# Fitting a Two-Helix Minibinder to an MPN-Family Protein

The target is a Mov34/MPN/PAD-1 family protein from Gammaproteobacteria, and the sequence shown may be one domain of it. The binder is a 64-residue minibinder. No binding has been measured here: the structures and the outcomes alike are computed predictions.

Target sequence: MDAITPENLKTMFEHGVRQYPQECCGMLFSNGGVHQATNIQQQLHEQNPEVYERGADMGYAFSISDIKLLANSFETPNPAVVIYHSHPDVGAYFSEEDKSKALFCGEPVYPVSYLVLDIRKGAPFGAKLFHFFDSDFHCTETFDEEGRRVNQLRTMST

Starting design: MEEYLIEAIEEFLREVEDLLREYASEIESSGVTREIVERMIDDLDFLYEVFLRKYRIVERAARR

Here is the predicted structure of the unmutated complex.
């Protein structure tokens, strides 16, 4: 993912540190721009805990205005290419909960990759990028705490 | 496939409820205005388009 740079990954890490111990969320556009969204998961949980069983320490949700920004971007020359969120104190993995939000009926809801930020004890520990192919999400890139790419899986094209 | 369609409908209805709660709070603090109502309608139209996209996914899956 060429759009992820050490500079914008640092911006995303700083967002995750500010929100720790809650999850942060946002999106990265093809030009490298970062949108730092407001995680509304805690509000949803407090309003309706039977439907939204997780608080913002264990989940994230975009506002409708941020979902509109995301969806409308795909019709522009600067589309969203990554949705990011942070995992406080649990490591960068793509959980079943994360997959359930990203898929509907086995298909991706958005044409994006997912970047999971590893934030531990209020500090960045790295990130992993997940991409959908072969009917599941796979880790395709790994980044260190300074935002440098330390591993990259080449995905099949065509 | 009926269960995925029901899921899409339930998600849409939950999203509409969440939308109405957000606007209820805004109206309570600011009063009702044409601008607020127009935004509500715009947001509802958007949620319906999201539902229609999920409906199309269910239709494609049923053809497999």
């Amino acid at each position: 993912m060429d759009a992820i740079t050490p500079e914008n990954l640092k911006t995303m890490f700083e967002h995750g540190v500010r929100q720790y111990p809650q999850e942060c969320c946002g999106m990265l556009f093809s030009n490298g721009g970062v949108h730092q969204a407001t995680n509304i998961q805690q509000q949803l949980h407090e309003q309706n805990p039977e439907v939204y069983e997780r608080g913002a320490d264990m989940g994230y949700a975009f506002s409708i205005s941020d979902i509109k920004l995301l969806a409308n971007s795909f019709e522009t020359p600067n589309p969203a290419v990554v949705i990011y969120h942070s995992h406080p104190d649990v490591g960068a993995y793509f959980s079943e909960e994360d997959k359930s939000k990203a898929l509907f009926c086995g298909e991706p809801v958005y044409p994006v990759s997912y970047l999971v930020l590893d934030i531990r004890k209020g500090a960045p520990f790295g990130a992993k990028l997940f991409h959908f192919f072969d009917s599941d999400f796979h880790c395709t890139e790994t980044f260190d705490e300074e935002g440098r790419r330390v591993n990259q899986l080449r995905t099949m094209s065509t | 496939m009926e269960e995925y369609l029901i899921e899409a409908i339930e998600e849409f209805l939950r999203e509409v409820e969440d939308l109405l709660r957000e606007y209820a709070s805004e109206i309570e603090s600011s009063g009702v205005t044409r601008e607020i109502v127009e935004r509500m309608i715009d947001d509802l139209d958007f949620l319906y388009e999201v539902f229609l996209r999920k409906y199309r996914i269910v239709e494609r899956a049923a053809r497999r």

The starting design lays two helices across the target. Along binder helix 1, Tyr4 rests on target Cys105, Glu7 and Ala8 on Phe104, Arg14 on Val51, Asp18 on Leu44 and Tyr52 (with a hydrogen bond to Tyr52), and Leu19 on Ile64. Along binder helix 2, Asp43, Phe46 and Leu47 meet the target helix that carries Ile64, Ile67, Lys68 and Ala71. Further along, Lys54, Ile57 and Val58 reach Phe104. Two salt bridges complete the picture: binder Asp43 with target Lys68, and binder Arg60 with target Glu107.

Each trial below changes the running best, and a change is carried forward only if it becomes the new running best.

## Both helices at once

### Trial 1: Can four substitutions spread over both helices work together?

Problem: The substitutions are E7L, A8K, E22Q and R53W. In the starting design, Glu7 and Ala8 both touch target Phe104, while Glu22 and Arg53 have no lasting contact with the target. What happens when Phe104 faces a leucine and a lysine, and the other two sites change as well?

Solution: The set is predicted to diminish binding greatly, so the starting design remains the running best. The model no longer places the binder with any confidence, which leaves no new contacts to read. The four changes arrive together, so the loss can't be pinned on any one of them.

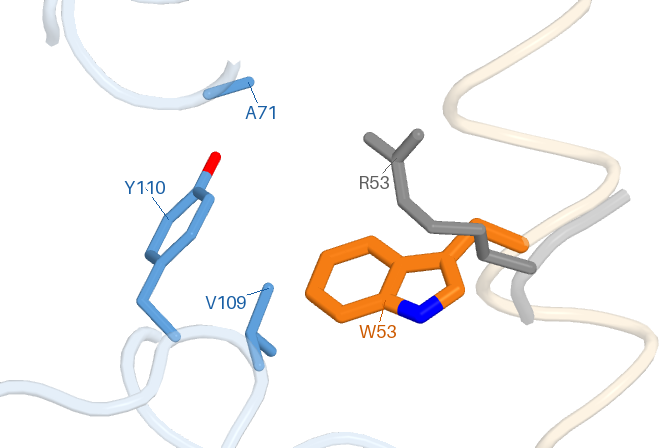
Close-up of R53W near target Ala71, Val109 and Tyr110, with the old side chain gray, the new one orange and the target's residues blue. These views use one predicted model apiece and draw its polar contacts as dashes; a bond that most other predictions lack is treated as absent in the text.

### Trial 2: What if greasy and polar side chains are redistributed?

Problem: The substitutions are A8L, D18F, F46T and I57L. Ala8 and Ile57 touch target Phe104. Asp18 packs against Leu44 and Tyr52 and hydrogen-bonds to Tyr52. Phe46 covers Ile64, Ile67, Lys68 and Ala71. Does the exchange pay for the hydrogen bond it puts at risk?

Solution: Together these are predicted to boost binding, and the variant becomes the running best. Leu8 stays on Phe104, Leu57 now spans Phe104, Glu107 and Val109, and Phe18 rests on Leu44 and Gln47. Thr46 keeps Ile64, Ile67 and Lys68 but gives up Ala71. Arg53 gains Val109 and Tyr110, and Asp42 gains Lys68, while both original salt bridges disappear. A likely reason is the added nonpolar surface at positions 8 and 18, though the four effects are not separated.

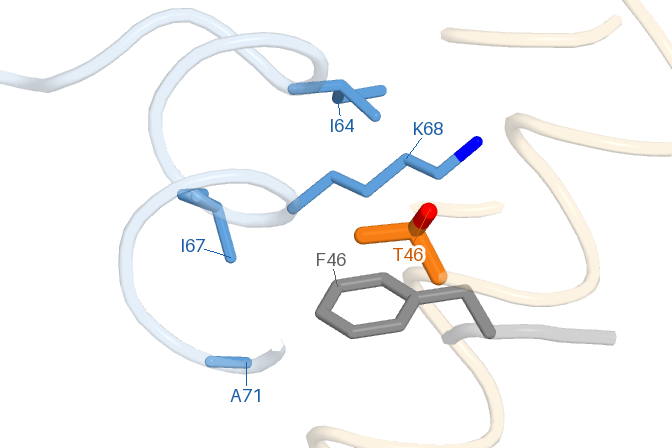
Close-up of F46T with target Ile64, Ile67, Lys68 and Ala71.

## The Val109 loop and the Lys68 helix

### Trial 3: Can an aromatic ring stand in for Arg53?

Problem: The substitution is R53Y. In the running best, the side chain of Arg53 hydrogen-bonds to the backbone of target Val109 and packs against Val109 and Tyr110. Tyrosine can also hydrogen-bond, and it brings a ring. Is that enough?

Solution: R53Y is predicted to diminish binding, so arginine stays. Tyr53 keeps the hydrogen bond and the packing on Val109 but loses Tyr110. Elsewhere, Thr46 lets go of Ile67 and Leu57 of Val109, while Arg21 picks up Gln47. Arginine's longer side chain probably helps it serve both loop residues.

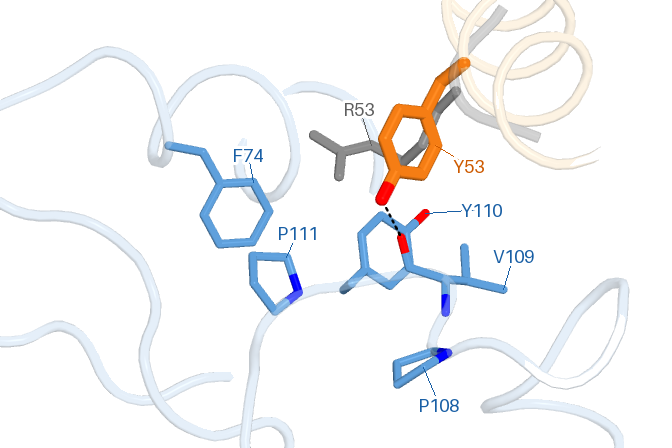
Close-up of R53Y with target Phe74, Pro108, Val109, Tyr110 and Pro111.

### Trial 4: Is there room for a large ring at position 46?

Problem: The substitutions are L19M and T46W. Leu19 sits on target Ile64, and Thr46 touches Ile64, Ile67 and Lys68. Will tryptophan cover more of this helix than threonine does?

Solution: The pair is predicted to diminish binding, and the running best is unchanged. Met19 still meets Ile64. Trp46 keeps Lys68 and reaches Ala71 and Asn72, but it leaves Ile64 and Ile67, and Asp42 loses Lys68. Tryptophan's bulk may be what shifts the contacts along the helix, although L19M could share the blame.

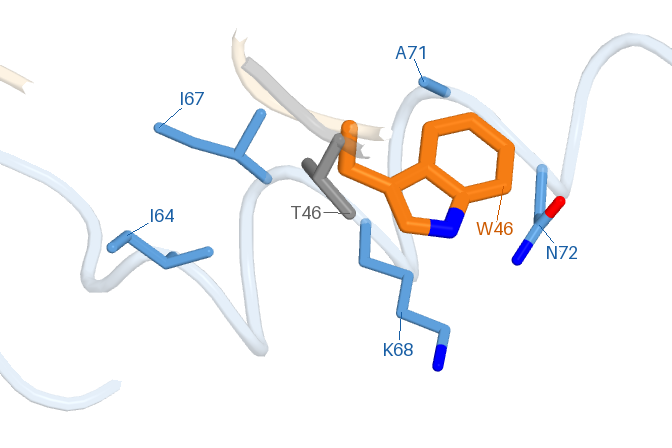
Close-up of T46W with target Ile64, Ile67, Lys68, Ala71 and Asn72.

### Trial 5: Does position 46 need threonine's hydroxyl?

Problem: The substitution is T46V. Thr46 again starts on target Ile64, Ile67 and Lys68. Valine is nearly the same size but has no hydroxyl. Does that matter?

Solution: Predicted binding stays about the same, and Thr46 is kept. Val46 touches the same three residues, although Asp42 no longer packs against Lys68. The similar size of the two side chains probably explains the tie.

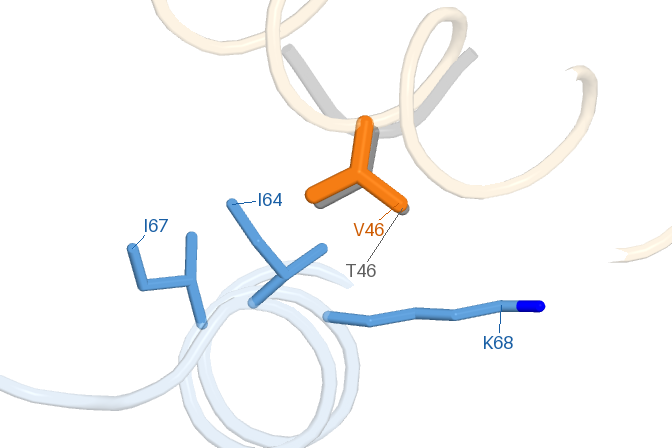
Close-up of T46V with target Ile64, Ile67 and Lys68.

## Around Phe104

### Trial 6: How much side chain does Phe104 want from position 8?

Problem: The substitution is L8V. Leu8 packs against target Phe104. Valine is also nonpolar, only smaller. Is being greasy sufficient?

Solution: Binding is predicted to diminish, so Leu8 stays. Val8 still touches Phe104, so the contact survives in name. The smaller side chain probably covers less of the ring.

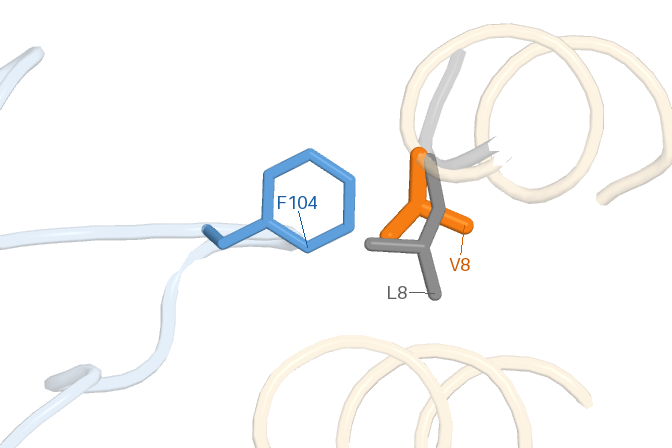
Close-up of L8V with target Phe104.

### Trial 7: Can the edge of the interface be rebuilt in one step?

Problem: The substitutions are Y4K, E11Q, R14K and K54W. Tyr4 rests on target Cys105, Glu11 only grazes Phe104, Arg14 packs against Val51, and Lys54 lies on Phe104 and Val109. Three of these changes alter charge and one keeps it. How does the sum come out?

Solution: The four are predicted to diminish binding, and none is carried forward. Lys4, Lys14 and Trp54 all keep their predecessors' contacts, while Gln11 loses its marginal one. Other residues slip: Asp42 loses Lys68, Thr46 loses Ile67, and Arg53 loses its packing on Val109. The contacts don't show which substitution is responsible.

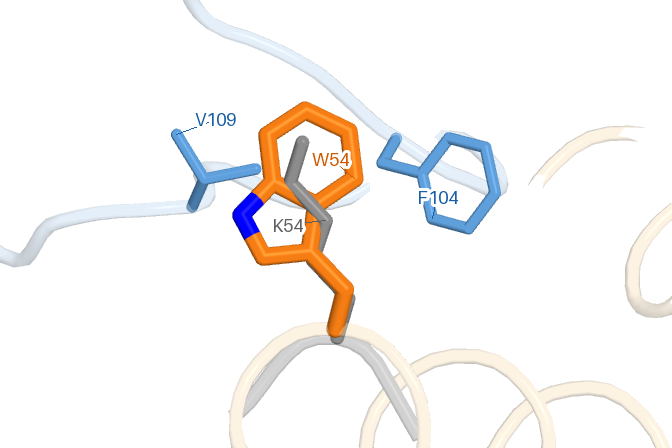
Close-up of K54W with target Phe104 and Val109.

### Trial 8: What does a reversal of charge at position 43 do in company?

Problem: The substitutions are E11F, E22K, D43R and R53Y. Glu11 grazes target Phe104, Glu22 grazes Gln47, and Asp43 packs against Ile64, with target Lys68 close by. Arg53 holds Val109 and Tyr110. Can the interface absorb all four?

Solution: This set is predicted to diminish binding greatly, and the running best stands. The model finds no placement it can trust, so new contacts can't be described. R53Y alone kept its place on the target, so the other three probably contribute. An arginine at 43, near the like-charged Lys68, is one plausible culprit, but not an isolated one.

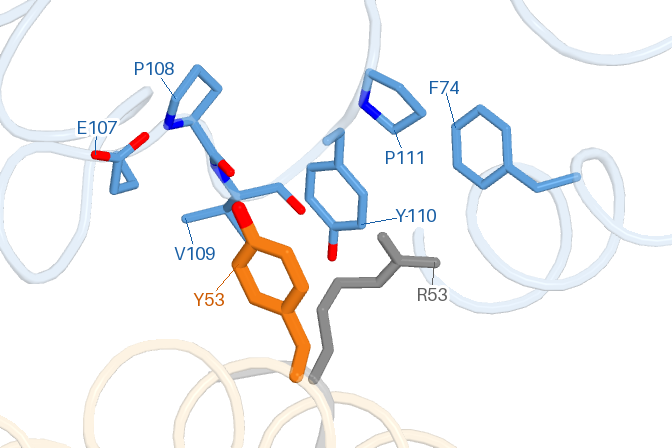
Close-up of R53Y, with the variant laid onto the earlier design's pose, and target Phe74, Glu107, Pro108, Val109, Tyr110 and Pro111.

### Trial 9: Can position 57 carry a charge?

Problem: The substitution is L57R. Leu57 packs against target Phe104, Glu107 and Val109. Arginine could in principle pair with Glu107, but it would also face two nonpolar neighbors. Which counts for more?

Solution: L57R alone is predicted to diminish binding greatly, and Leu57 is retained. The predicted pose is no longer reliable, so no replacement contacts can be read. The likely reason is the cost of putting a charged side chain against nonpolar Phe104 and Val109.

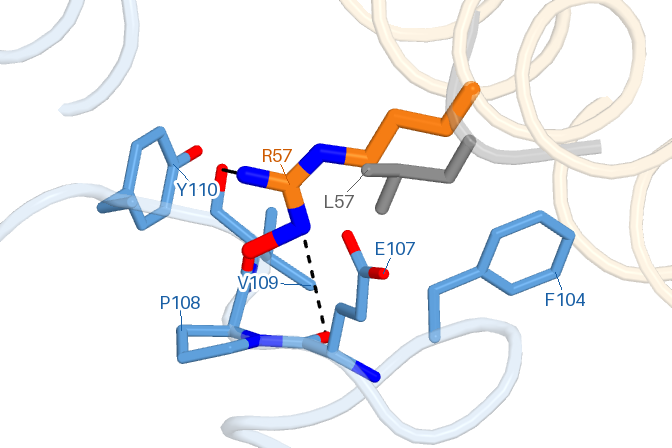
Close-up of L57R with target Phe104, Glu107, Pro108, Val109 and Tyr110.

## The connecting loop and the helix ends

### Trial 10: Does the loop between the helices matter to the target?

Problem: The substitution is V32A. Val32 lies in the binder's loop and has no lasting contact with the target. Does trimming it change anything?

Solution: Predicted binding is about unchanged, and Val32 stays. Ala32 makes no lasting contact either, which fits a position facing away from the interface.

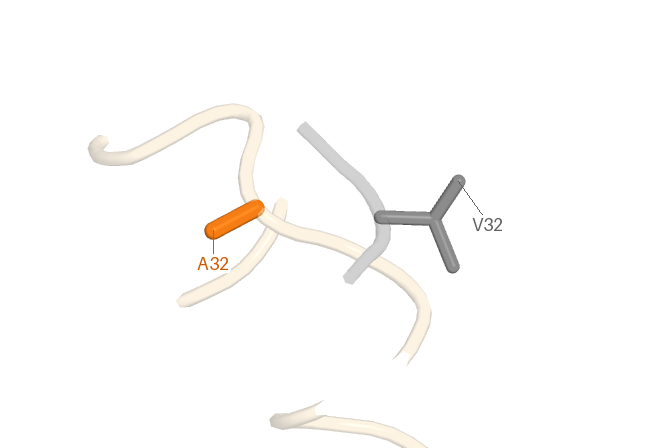
Close-up of V32A, with no target residue close enough to be drawn.

### Trial 11: What can longer or more neutral side chains add at the ends?

Problem: The substitutions are E22N and A61K. Glu22 grazes target Gln47, and Ala61 packs against Cys105. Does either site have something to gain from a polar side chain?

Solution: The pair is predicted to boost binding and becomes the running best. Lys61 still packs against Cys105, and its side chain now hydrogen-bonds to that residue's backbone. Asn22 makes only a marginal contact, now with Gln43, and Leu57 loses Val109. The new hydrogen bond is a plausible source of the gain, but E22N came along with it.

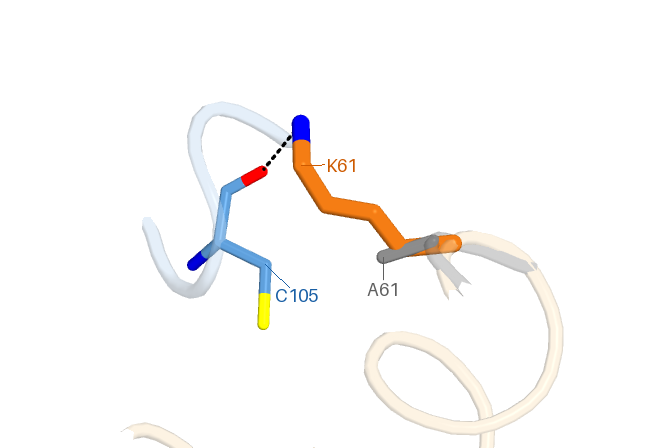
Close-up of A61K with target Cys105.

## Phe104, Ile64 and Cys105

### Trial 12: What happens with a proline in the middle of helix 2?

Problem: The substitutions are L8V and L47P. Leu8 packs against target Phe104, and Leu47 against Ile64. L8V has been seen alone, so how does the pair compare?

Solution: The pair is predicted to diminish binding greatly, a heavier loss than L8V gave by itself, and neither is kept. Val8 still touches Phe104, but Pro47 hardly reaches Ile64, and Phe18 loses Gln43. Proline disrupts helices, so L47P probably accounts for much of the extra damage.

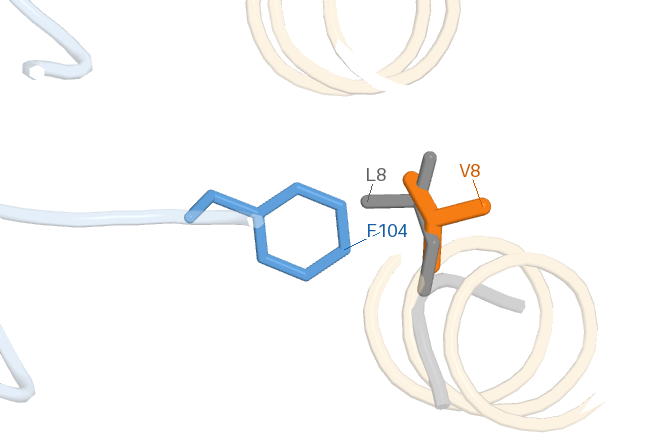
Close-up of L8V with target Phe104.

### Trial 13: Does a bigger ring help at position 58?

Problem: The substitution is V58W. Val58 packs against target Phe104 and Cys105. Tryptophan offers far more surface. Will it use it?

Solution: Predicted binding holds about level, so Val58 remains. Trp58 keeps Cys105 but leaves Phe104. Around it, Tyr4 gains Phe104 and Lys61 gains Glu107, while Glu7 loses Phe104. These gains and losses may simply offset each other.

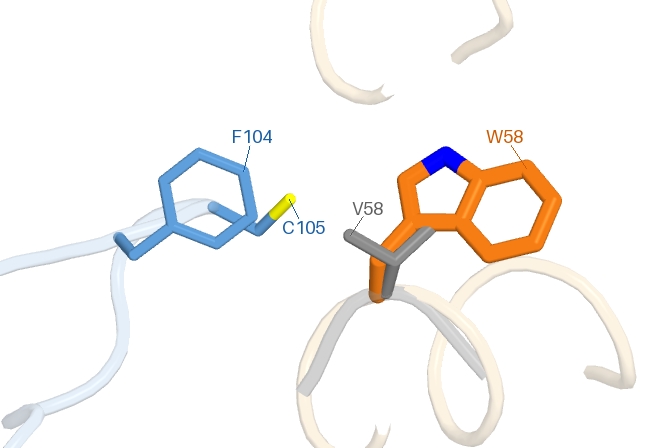
Close-up of V58W with target Phe104 and Cys105.

## Outer contacts and the Ile64 seat

### Trial 14: Can new polar contacts from position 49 offset a change at 53?

Problem: The substitutions are E49R and R53F. Glu49 has no lasting contact with the target. Arg53 hydrogen-bonds to the backbone of target Val109 and packs against Val109 and Tyr110. Could an arginine at 49 make up for whatever is lost at 53?

Solution: The pair is predicted to diminish binding greatly, and the running best holds. Yet Arg49 gains plenty: packing on Ala71, hydrogen bonds to the Ala71 backbone and to Asn72, and a salt bridge with Glu75. Phe53 touches Ala71 and Tyr110 but loses Val109 entirely, and Phe18 loses Ile40 and Gln43. Phenylalanine's side chain can't hydrogen-bond, which probably contributes, though the two changes are not separated.

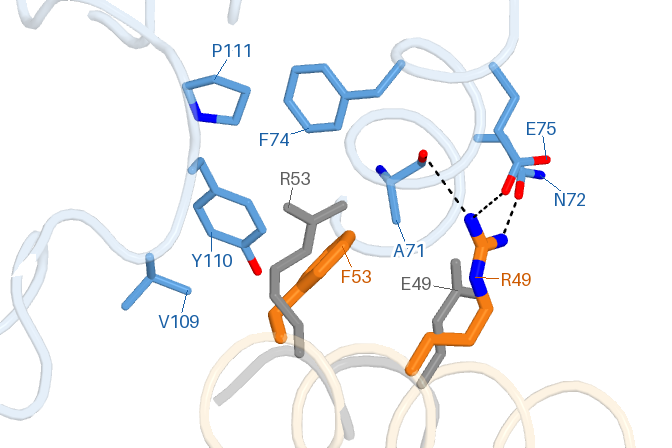
Close-up of R53F and E49R with target Ala71, Asn72, Phe74, Glu75, Val109, Tyr110 and Pro111.

### Trial 15: Does position 14 need its positive charge?

Problem: The substitution is R14N. Arg14 packs against target Val51. Asparagine is shorter and uncharged. Is the arginine earning its place?

Solution: R14N is predicted to boost binding and becomes the running best. Asn14 still packs against Val51. Elsewhere, Asn22 gains a hydrogen bond to Gln47 and Leu57 regains Val109, while Lys61 keeps its hydrogen bond but loses its packing on Cys105. A compact, neutral side chain may simply suit Val51 better than a long, charged one.

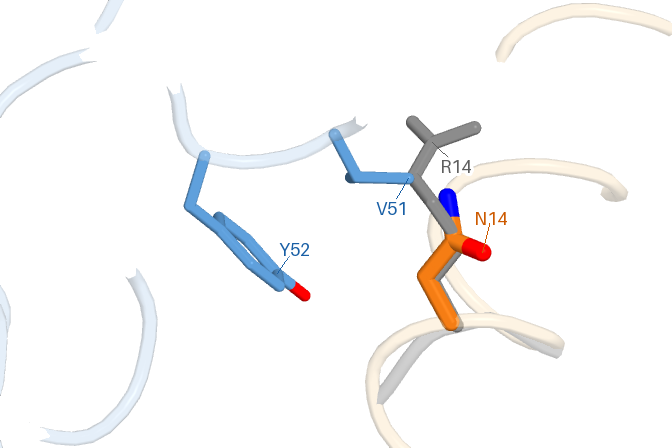
Close-up of R14N with target Val51 and Tyr52.

### Trial 16: Does the branching of the side chain matter at position 19?

Problem: The substitution is L19I. Leu19 packs against target Ile64. Isoleucine has the same atoms in a different arrangement. Can Ile64 tell them apart?

Solution: Predicted binding is essentially the same, and Leu19 stays. Ile19 makes the same contact, as might be expected from equal size and greasiness.

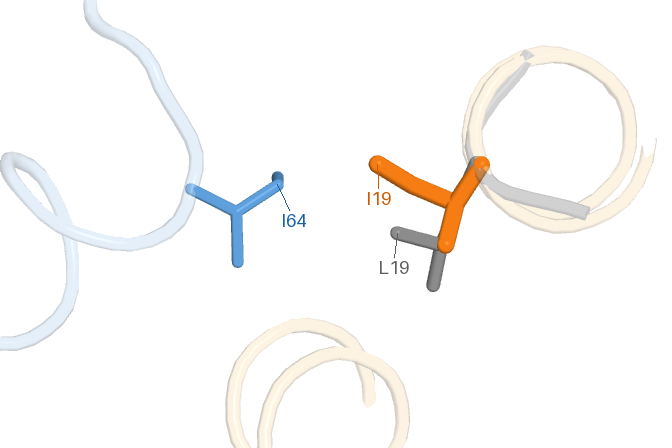
Close-up of L19I with target Ile64.

## The final design

The overall best is the variant from trial 15. It differs from the start by A8L, R14N, D18F, E22N, F46T, I57L and A61K, and is predicted to bind far better than the starting design.

Final design: MEEYLIELIEEFLNEVEFLLRNYASEIESSGVTREIVERMIDDLDTLYEVFLRKYRLVERKARR

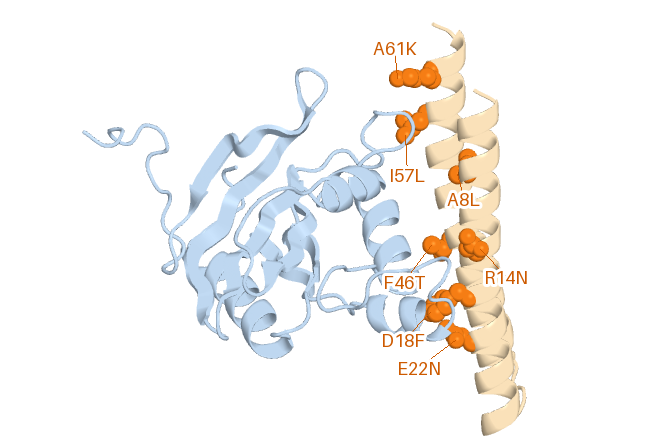
The whole final complex, target pale blue and binder pale orange, with the side chains that differ from the start as orange spheres.

## What this target wants from a binder

The predictions favor a nonpolar core around target Phe104 and Val109. Position 57 needs a nonpolar side chain such as leucine, since arginine alone is enough to spoil the prediction. Position 8 favors leucine over the smaller valine. Against Ile64, position 19 accepts leucine or isoleucine. Position 47 suits leucine, and proline there is best avoided, though it was tried only alongside L8V.

At position 46, a mid-sized side chain serves well: threonine and valine are equals, while tryptophan did worse in company with L19M. Position 58 tolerates valine or tryptophan. Phenylalanine at 18 belongs to a winning set, but its own share is unknown.

Polar side chains earn their place at the rim. Arginine at 53 is favored for holding the Val109 backbone and Tyr110 together. Tyrosine is worse alone, and the sets containing tryptophan or phenylalanine there also failed. Lysine at 61 probably helps by hydrogen-bonding to the Cys105 backbone, and asparagine at 14 is favored over arginine beside Val51. It also seems prudent to keep position 43 acidic near target Lys68, although its reversal was tried only within a larger set.

Finally, more contacts do not guarantee a better prediction. Arg49 gained several in a variant that fared much worse, so new contacts at the edge should not come at the expense of those already holding the center.